Designing a nanobody against a globin domain-containing protein from Ixodidae

Target sequence: MGNSSSADSSLADTVTGLSNLEKQAIRDTWAWFKKQIRTSSVAIFVVLFLRYPEYQKMFPLFADHPTAELPKNPKMLAHSLTFAYAITSIVDRPVCLLEFSLRPTLDEPETVEELVRKLATAHAPRSPTMSTQFEHMGCAVVDVLGEKLGAAMTPTATAAWRKLFAFIVSTSAKVFEDAHVRNFSEVLAETASSAVPGSASGAVSPK

Starting nanobody, numbered sequentially like the target: DVQLQASGGGSVQAGGSLRLSCVASQNFSNEVLMGWYRQVPGSQRERVALIYLSRGFYAGSVEGRFTISRDNAKNSIYLQMNNLKPEDSAVYYCRAFADESYWGQGTQVTVSS

Predicted complex (target, then binder):
Amino acid sequence: MGNSSSADSSLADTVTGLSNLEKQAIRDTWAWFKKQIRTSSVAIFVVLFLRYPEYQKMFPLFADHPTAELPKNPKMLAHSLTFAYAITSIVDRPVCLLEFSLRPTLDEPETVEELVRKLATAHAPRSPTMSTQFEHMGCAVVDVLGEKLGAAMTPTATAAWRKLFAFIVSTSAKVFEDAHVRNFSEVLAETASSAVPGSASGAVSPK
Amino acid sequence: DVQLQASGGGSVQAGGSLRLSCVASQNFSNEVLMGWYRQVPGSQRERVALIYLSRGFYAGSVEGRFTISRDNAKNSIYLQMNNLKPEDSAVYYCRAFADESYWGQGTQVTVSS
């Protein structure tokens, strides 16, 4: 079993590949981000859509809006905050009025994996290339963190965020692959039944 | 009250270069999306380049040839236009998306064959 001693702060967990030092860098930089969470979360999507305009068309709420006007759009703000809360749930400790978690979620890597699997499952019916879109989203997160934090977004923090998103992308890709295989099997069985479940129809969209 | 002053237009031959400047009357942070649009007679203004968080984003027709930049010390953005083509001829307008949308006055760019 993994061991946390002074020398072990650089030892990566076997699930996410993140060391305790890297997990702390992620939490510290995200805490700074949250001080301006409204503008910073919108900035992530604006950067993404300016870089990849085709991704904006995949969001019916924004598909026909000029990207440059999205920062003032209340629907964009609401969607962006939902995304920021999803990241917060992965990297930070849960907060509940009736109970208090003593451990940050990043210190529970199997929980992180399940949160990522739930996120990916909700996105599976949208696009066969969704893992690439998650990768590009991760690049947008790193870009916004770098702009907002300046020197506080150290090379260590940058690498840590990239490792986290690499884990999100790889875990999501496995979910998408499994969902594609399962949907094909369900289509074959569906010759006797109605619509394929679509996998996202009953799930809460994190976006 | 915000004013954007655009300048740097002119006439050049194809393959030439021009640098447009846009000076704002107040300081805008890198979080304020700014950029350049252009218009030929009879058409809507089209996006040319935007700058956001110190990063440039370009229309496909100008990518690789135009570079947008920002100098916050001078309250300015710039558009470096290289390898100009006759189809780049237009009136160029700078724009800022702050609490309100602000436009500069146009500056004419004419590229002759």

All structures and binding effects here are computed rather than measured, and may be mistaken.

1. The first variant changes binder Glu31 to Phe in CDR1 and Tyr52 to Phe in CDR2, and is predicted to weaken binding greatly. In the starting design, Glu31 forms a salt bridge with target Lys148, while Tyr52 rests on a hydrophobic helical patch: target Ala43, Val46, Val47 and Leu50. The mutations remove a charge and a hydroxyl, but the variant cannot be placed reliably on the target, so contacts cannot show which loss matters.

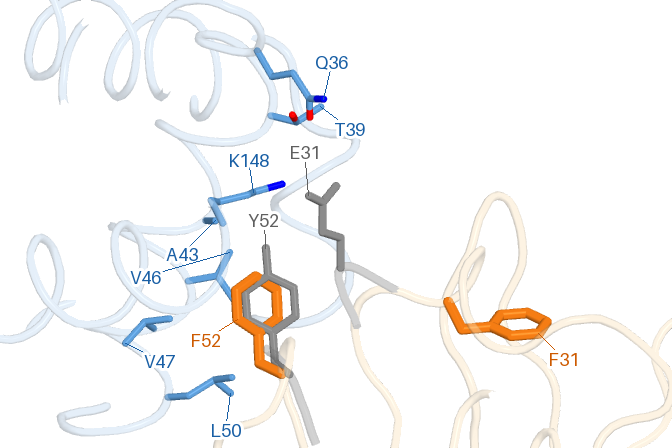
Glu31 to Phe and Tyr52 to Phe near target Ala43, Val47 and Lys148, with old side chains gray, new ones orange and target residues blue. Each close-up shows one of several predicted models, with close polar atoms joined by dashes; some don't hold up in repeat predictions, and the text doesn't count them.

2. Mutating binder Ala98 to Asp in CDR3 leaves predicted binding about the same. Ala98 makes a backbone hydrogen bond to target Lys72, whereas Asp only grazes that lysine. Opposite charges nearby do not guarantee a salt bridge. The starting nanobody remains the best design so far.

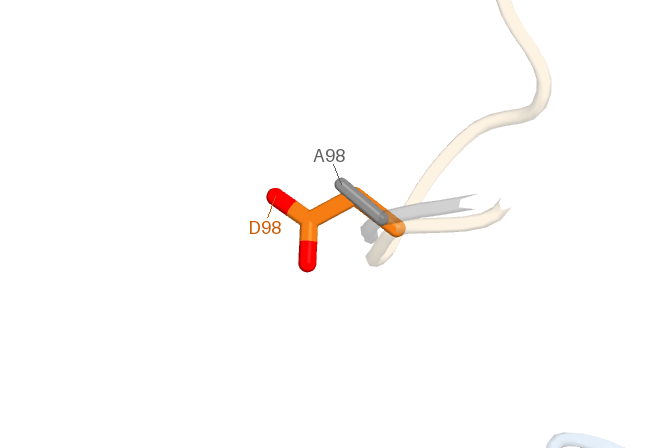
Ala98 to Asp, with no target residue near enough to draw.

3. Binder Tyr52 to Arg and Phe57 to Leu in CDR2, with Glu100 to Gln in CDR3, are predicted to weaken binding severely. Beforehand, Phe57 lies against target Leu50 and Arg51, and Glu100 hardly reaches target Lys72. Putting a charged Arg on the hydrophobic patch is plausibly costly, but no dependable bound structure emerges to separate the mutations. None is kept.

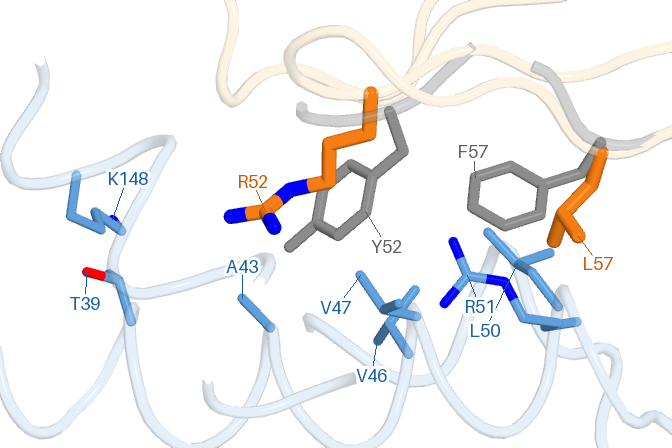
Tyr52 to Arg and Phe57 to Leu, overlaid on the earlier design's pose near target Val47, Leu50 and Arg51.

4. Combining binder Glu31 to Phe with Leu33 to Pro, both in CDR1, is predicted to strengthen binding. Position 31 trades its salt bridge for broader packing against target Thr39, Ala43, Glu147 and Lys148. Pro33 keeps the contact with target Ala68 and may stiffen the loop. Elsewhere, binder Leu50 settles against target Leu50 and Ala68, and binder Leu53 reaches target Val47, although binder Ala98 loses its hydrogen bond. The added packing seems to outweigh the polar losses, and this becomes the best design so far.

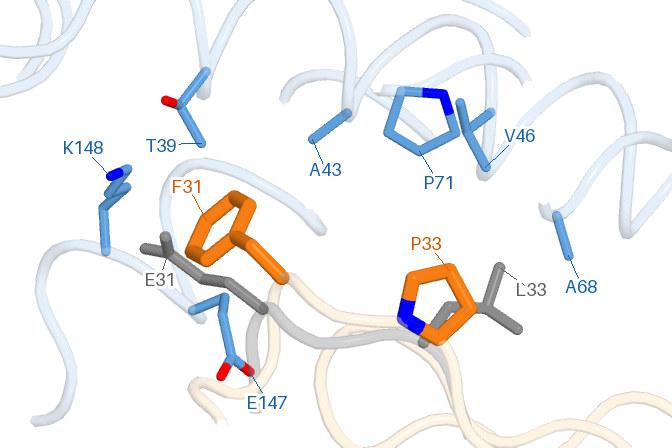
Glu31 to Phe and Leu33 to Pro beside target Thr39, Ala43, Ala68 and Lys148.

5. With binder Leu53 to Phe and Phe57 to Leu in CDR2, plus Asp99 to Glu in CDR3, binding is predicted to weaken sharply. Leu53 had fitted against target Val47 and Glu147, Phe57 had covered target Leu50 and Arg51, and Asp99 had brushed target Lys72. Each mutation preserves general chemical character, so shape may matter, but the modelled complex is too uncertain to say. The variant is dropped.

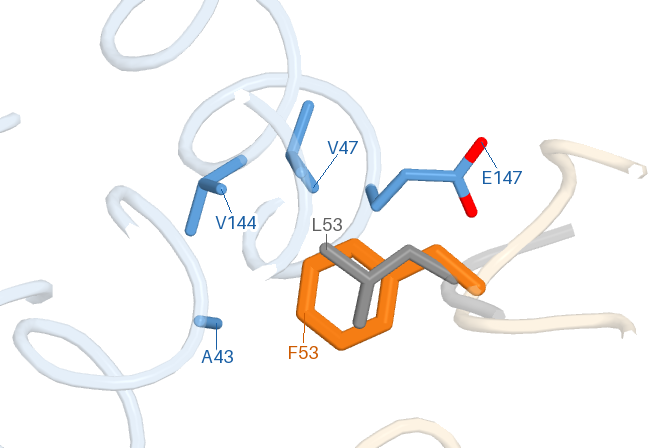
Leu53 to Phe near target Ala43, Val47, Val144 and Glu147.

6. Changing binder Pro33 to Ser and Asp99 to Phe is predicted to weaken binding greatly. Phe99 and binder Phe97 now lean on target Lys72, but Ser33 scarcely meets target Ala68. Binder Phe31 also leaves target Thr39 and Ala43, and binder Asn30 loses its hydrogen bond to target Glu147. These losses suggest that proline helps position CDR1, though the mutation is not tested alone. Variant 4 stands.

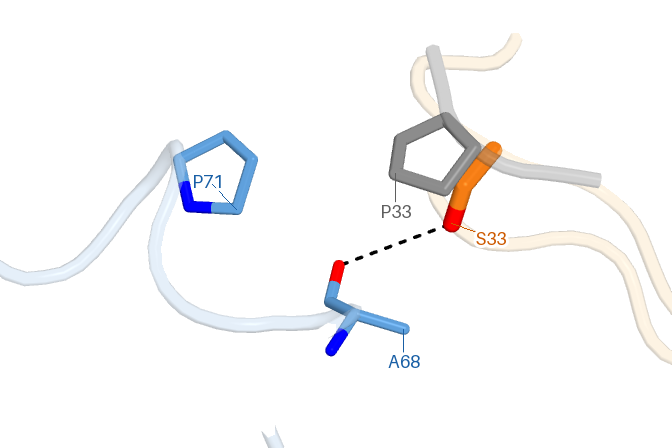
Pro33 to Ser beside target Ala68 and Pro71.

7. A single CDR2 mutation, binder Arg55 to Phe, is predicted to strengthen binding. Arg55 forms a salt bridge with target Asp143 but also sits near the like charge of target Arg51. Phe lies against target Val47, Asp143 and Glu147. A neutral ring probably suits this mixed-charge surface because it covers it without repulsion. The mutation is carried forward.

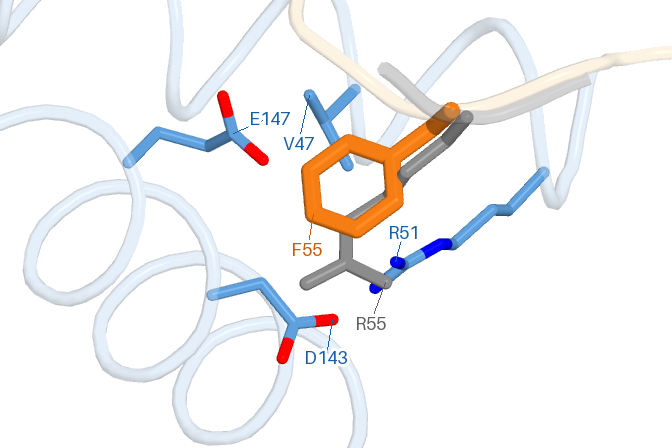
Arg55 to Phe among target Val47, Arg51, Asp143 and Glu147.

8. Binder Leu53 to Arg in CDR2 and Phe97 to Tyr in CDR3 are together predicted to weaken binding. Arg53 gains a salt bridge with target Glu147, while Tyr97 keeps target Ala68 but loses Glu69. Binder Phe31 slips off target Ala43, and binder Tyr52 off target Leu50. The new charge pair apparently fails to repay the disturbed packing, so variant 7 remains the best design so far.

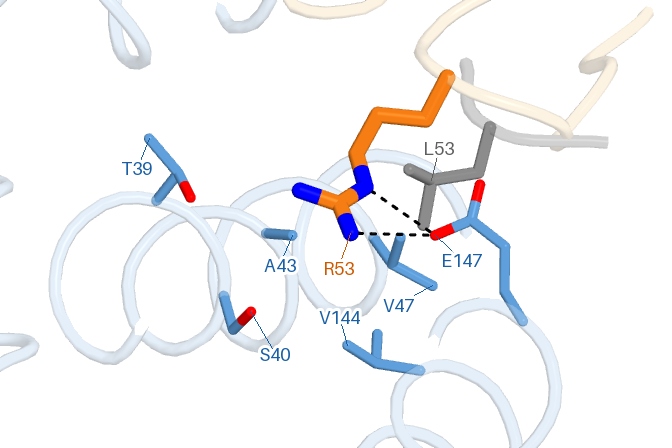
Leu53 to Arg near target Ala43, Val47 and Glu147.

9. This variant takes binder Phe31 to Thr in CDR1, with Leu50 to Asn and Phe57 to Tyr in CDR2, and is predicted to weaken binding substantially. Thr31 no longer reaches target Thr39 or Ala43, and Asn50 loses target Ala68. Tyr57 retains the old ring's contacts and adds target Val47. The smaller, polar residues at 31 and 50 are therefore the likelier causes. All are discarded.

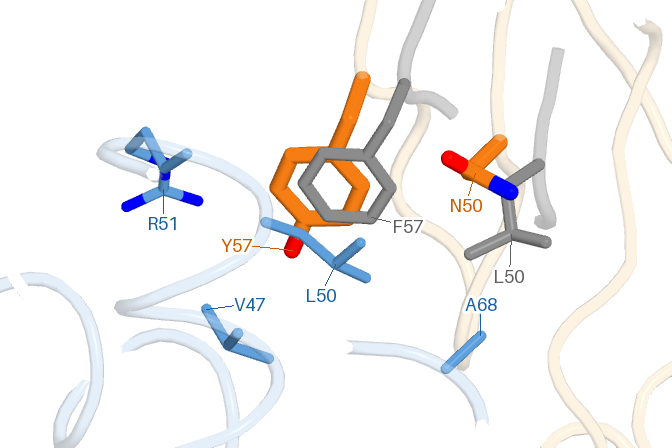
Phe57 to Tyr and Leu50 to Asn beside target Val47, Leu50, Arg51 and Ala68.

10. Mutating binder Phe55 to Gly and Ala98 to Ser is predicted to weaken binding greatly. Glycine gives up the ring's contacts with target Val47, Asp143 and Glu147, while position 98 only skims target Lys72 either way. The missing ring is the more plausible explanation, and neither mutation is kept.

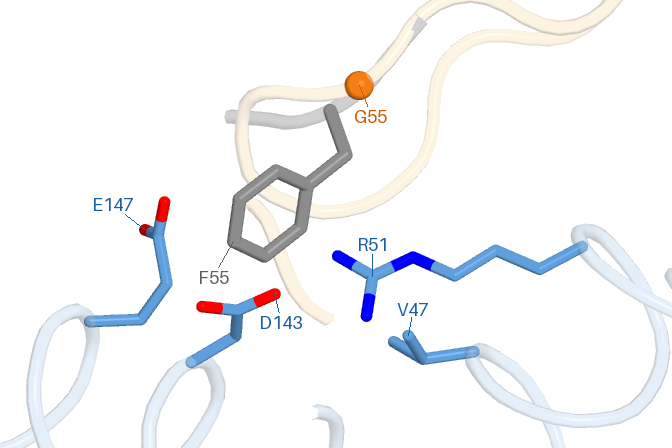
Phe55 to Gly near target Val47, Asp143 and Glu147.

11. On its own, binder Ala98 to Trp is predicted to weaken binding. Alanine lightly touches target Lys72, and the much larger Trp finds no lasting partner. So small a contact change does not readily explain the result. Ala98 stays.

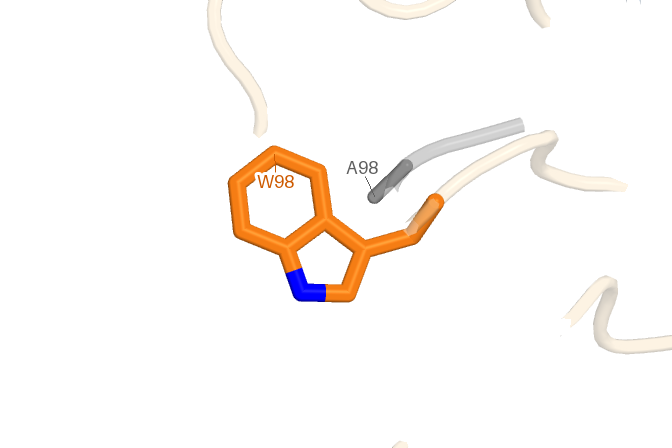
Ala98 to Trp, with no target residue within drawing range.

12. Binder Asn30 to Asp and Val32 to Thr in CDR1, with Tyr52 to Phe, are predicted to strengthen binding. Their own contacts do not explain why: Asp30 brings a like charge near target Glu147, position 32 still makes no stable contact, and Phe52 keeps target Ala43, Val46 and Val47 but loses Leu50. The benefit may be indirect, since binder Phe31 gains target Val42 and Pro71, and binder Ala98 regains its backbone hydrogen bond to target Lys72. This becomes the best design so far. It contains both mutations from variant 1, showing how much their effect depends on the surrounding sequence.

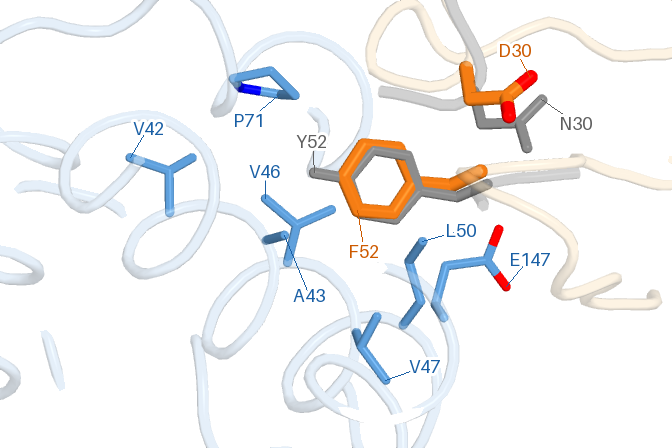
Tyr52 to Phe and Asn30 to Asp near target Ala43, Val46, Val47 and Glu147.

13. Changing binder Phe31 to Leu, Phe55 to Tyr and, in CDR3, Arg95 to Glu is predicted to weaken binding severely. Leu31 holds target Thr39 but loses Val42, Ala43 and Pro71. Tyr55 gains a hydrogen bond to target Glu147 while leaving Val47, and Glu95 loses a marginal contact with target Glu69. Reduced hydrophobic packing is a reasonable explanation, though no single mutation can be blamed. The variant is set aside.

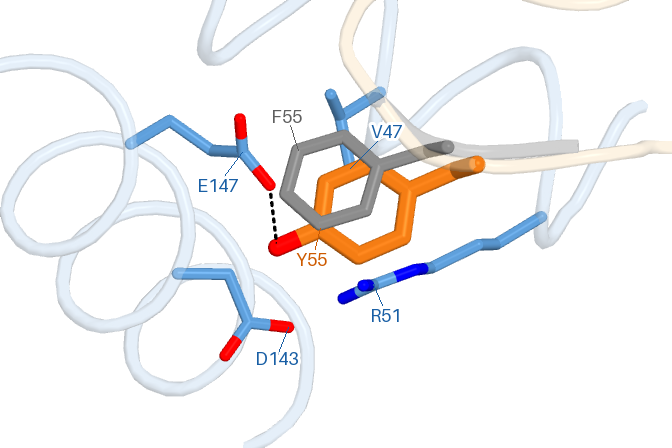
Phe55 to Tyr among target Val47, Arg51, Asp143 and Glu147.

14. Binder Phe55 to Asn alone is predicted to weaken binding greatly. Asn makes no persistent contact where the ring spanned target Val47, Asp143 and Glu147. Binder Phe31 also loses target Val42 and Pro71, and a new salt bridge from binder Arg95 to target Glu69 apparently cannot compensate. With variant 7, this isolates the value of Phe55, which is retained.

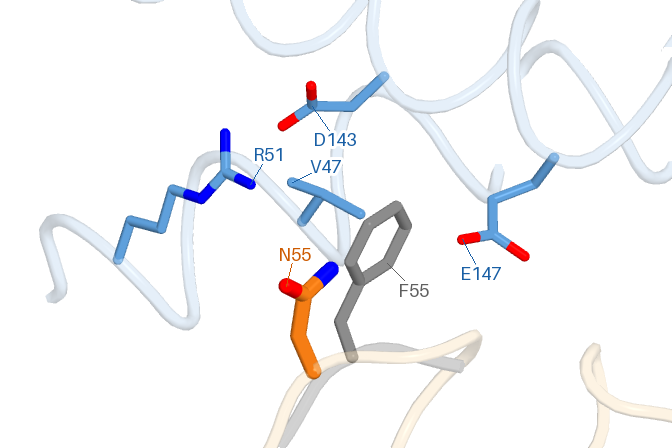
Phe55 to Asn beside target Val47, Asp143 and Glu147.

15. With binder Phe31 to Trp, Phe52 to Ile and Phe57 to Asn, binding is predicted to weaken. Trp31 hydrogen bonds to target Gln36 and touches Ser40 and Lys148, but leaves Val42 and Pro71. Ile52 loses target Val47, and Asn57 hydrogen bonds to the backbone of target Leu50 while losing Arg51. The new polar contacts seem a poor exchange for the phenylalanines' fit.

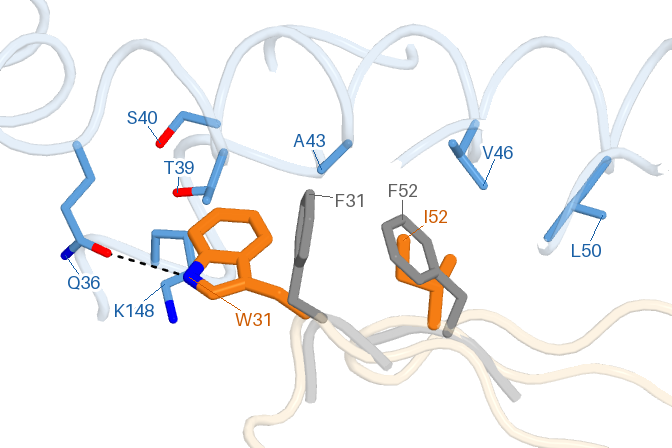
Phe31 to Trp and Phe52 to Ile near target Gln36, Thr39, Ala43 and Val46.

Variant 12 is the best overall and is predicted to bind far more strongly than the starting nanobody. It carries Asn30 to Asp, Glu31 to Phe, Val32 to Thr, Leu33 to Pro, Tyr52 to Phe and Arg55 to Phe.

Final sequence: DVQLQASGGGSVQAGGSLRLSCVASQNFSDFTPMGWYRQVPGSQRERVALIFLSFGFYAGSVEGRFTISRDNAKNSIYLQMNNLKPEDSAVYYCRAFADESYWGQGTQVTVSS

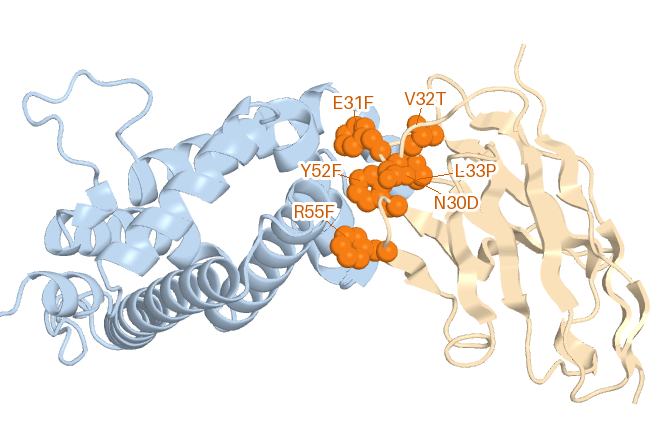
The final complex, with the target pale blue, the binder pale orange and side chains that differ from the start as orange spheres.

The predictions favor a binder that lays well-fitting hydrophobic side chains across the target's helices. In CDR1, that means Phe31 against target Thr39, Val42, Ala43 and Pro71, together with Pro33 against target Ala68 and Pro71. In CDR2, it means Leu50 on target Leu50 and Ala68, an aromatic ring at 52 on target Ala43, Val46 and Val47, and another at 57 on target Leu50 and Arg51. The clearest single preference is Phe55 across target Val47, Asp143 and Glu147; the others rest on combined mutations. Hydrogen bonds complete the interface, from binder Ser54 to target Glu147 and through backbone contacts between binder positions 98 and 99 and target Lys72. The predictions argue against small or charged residues at binder position 55, a bulky one at 98, and trading the packing at 31, 52 or 57 for extra salt bridges or hydrogen bonds.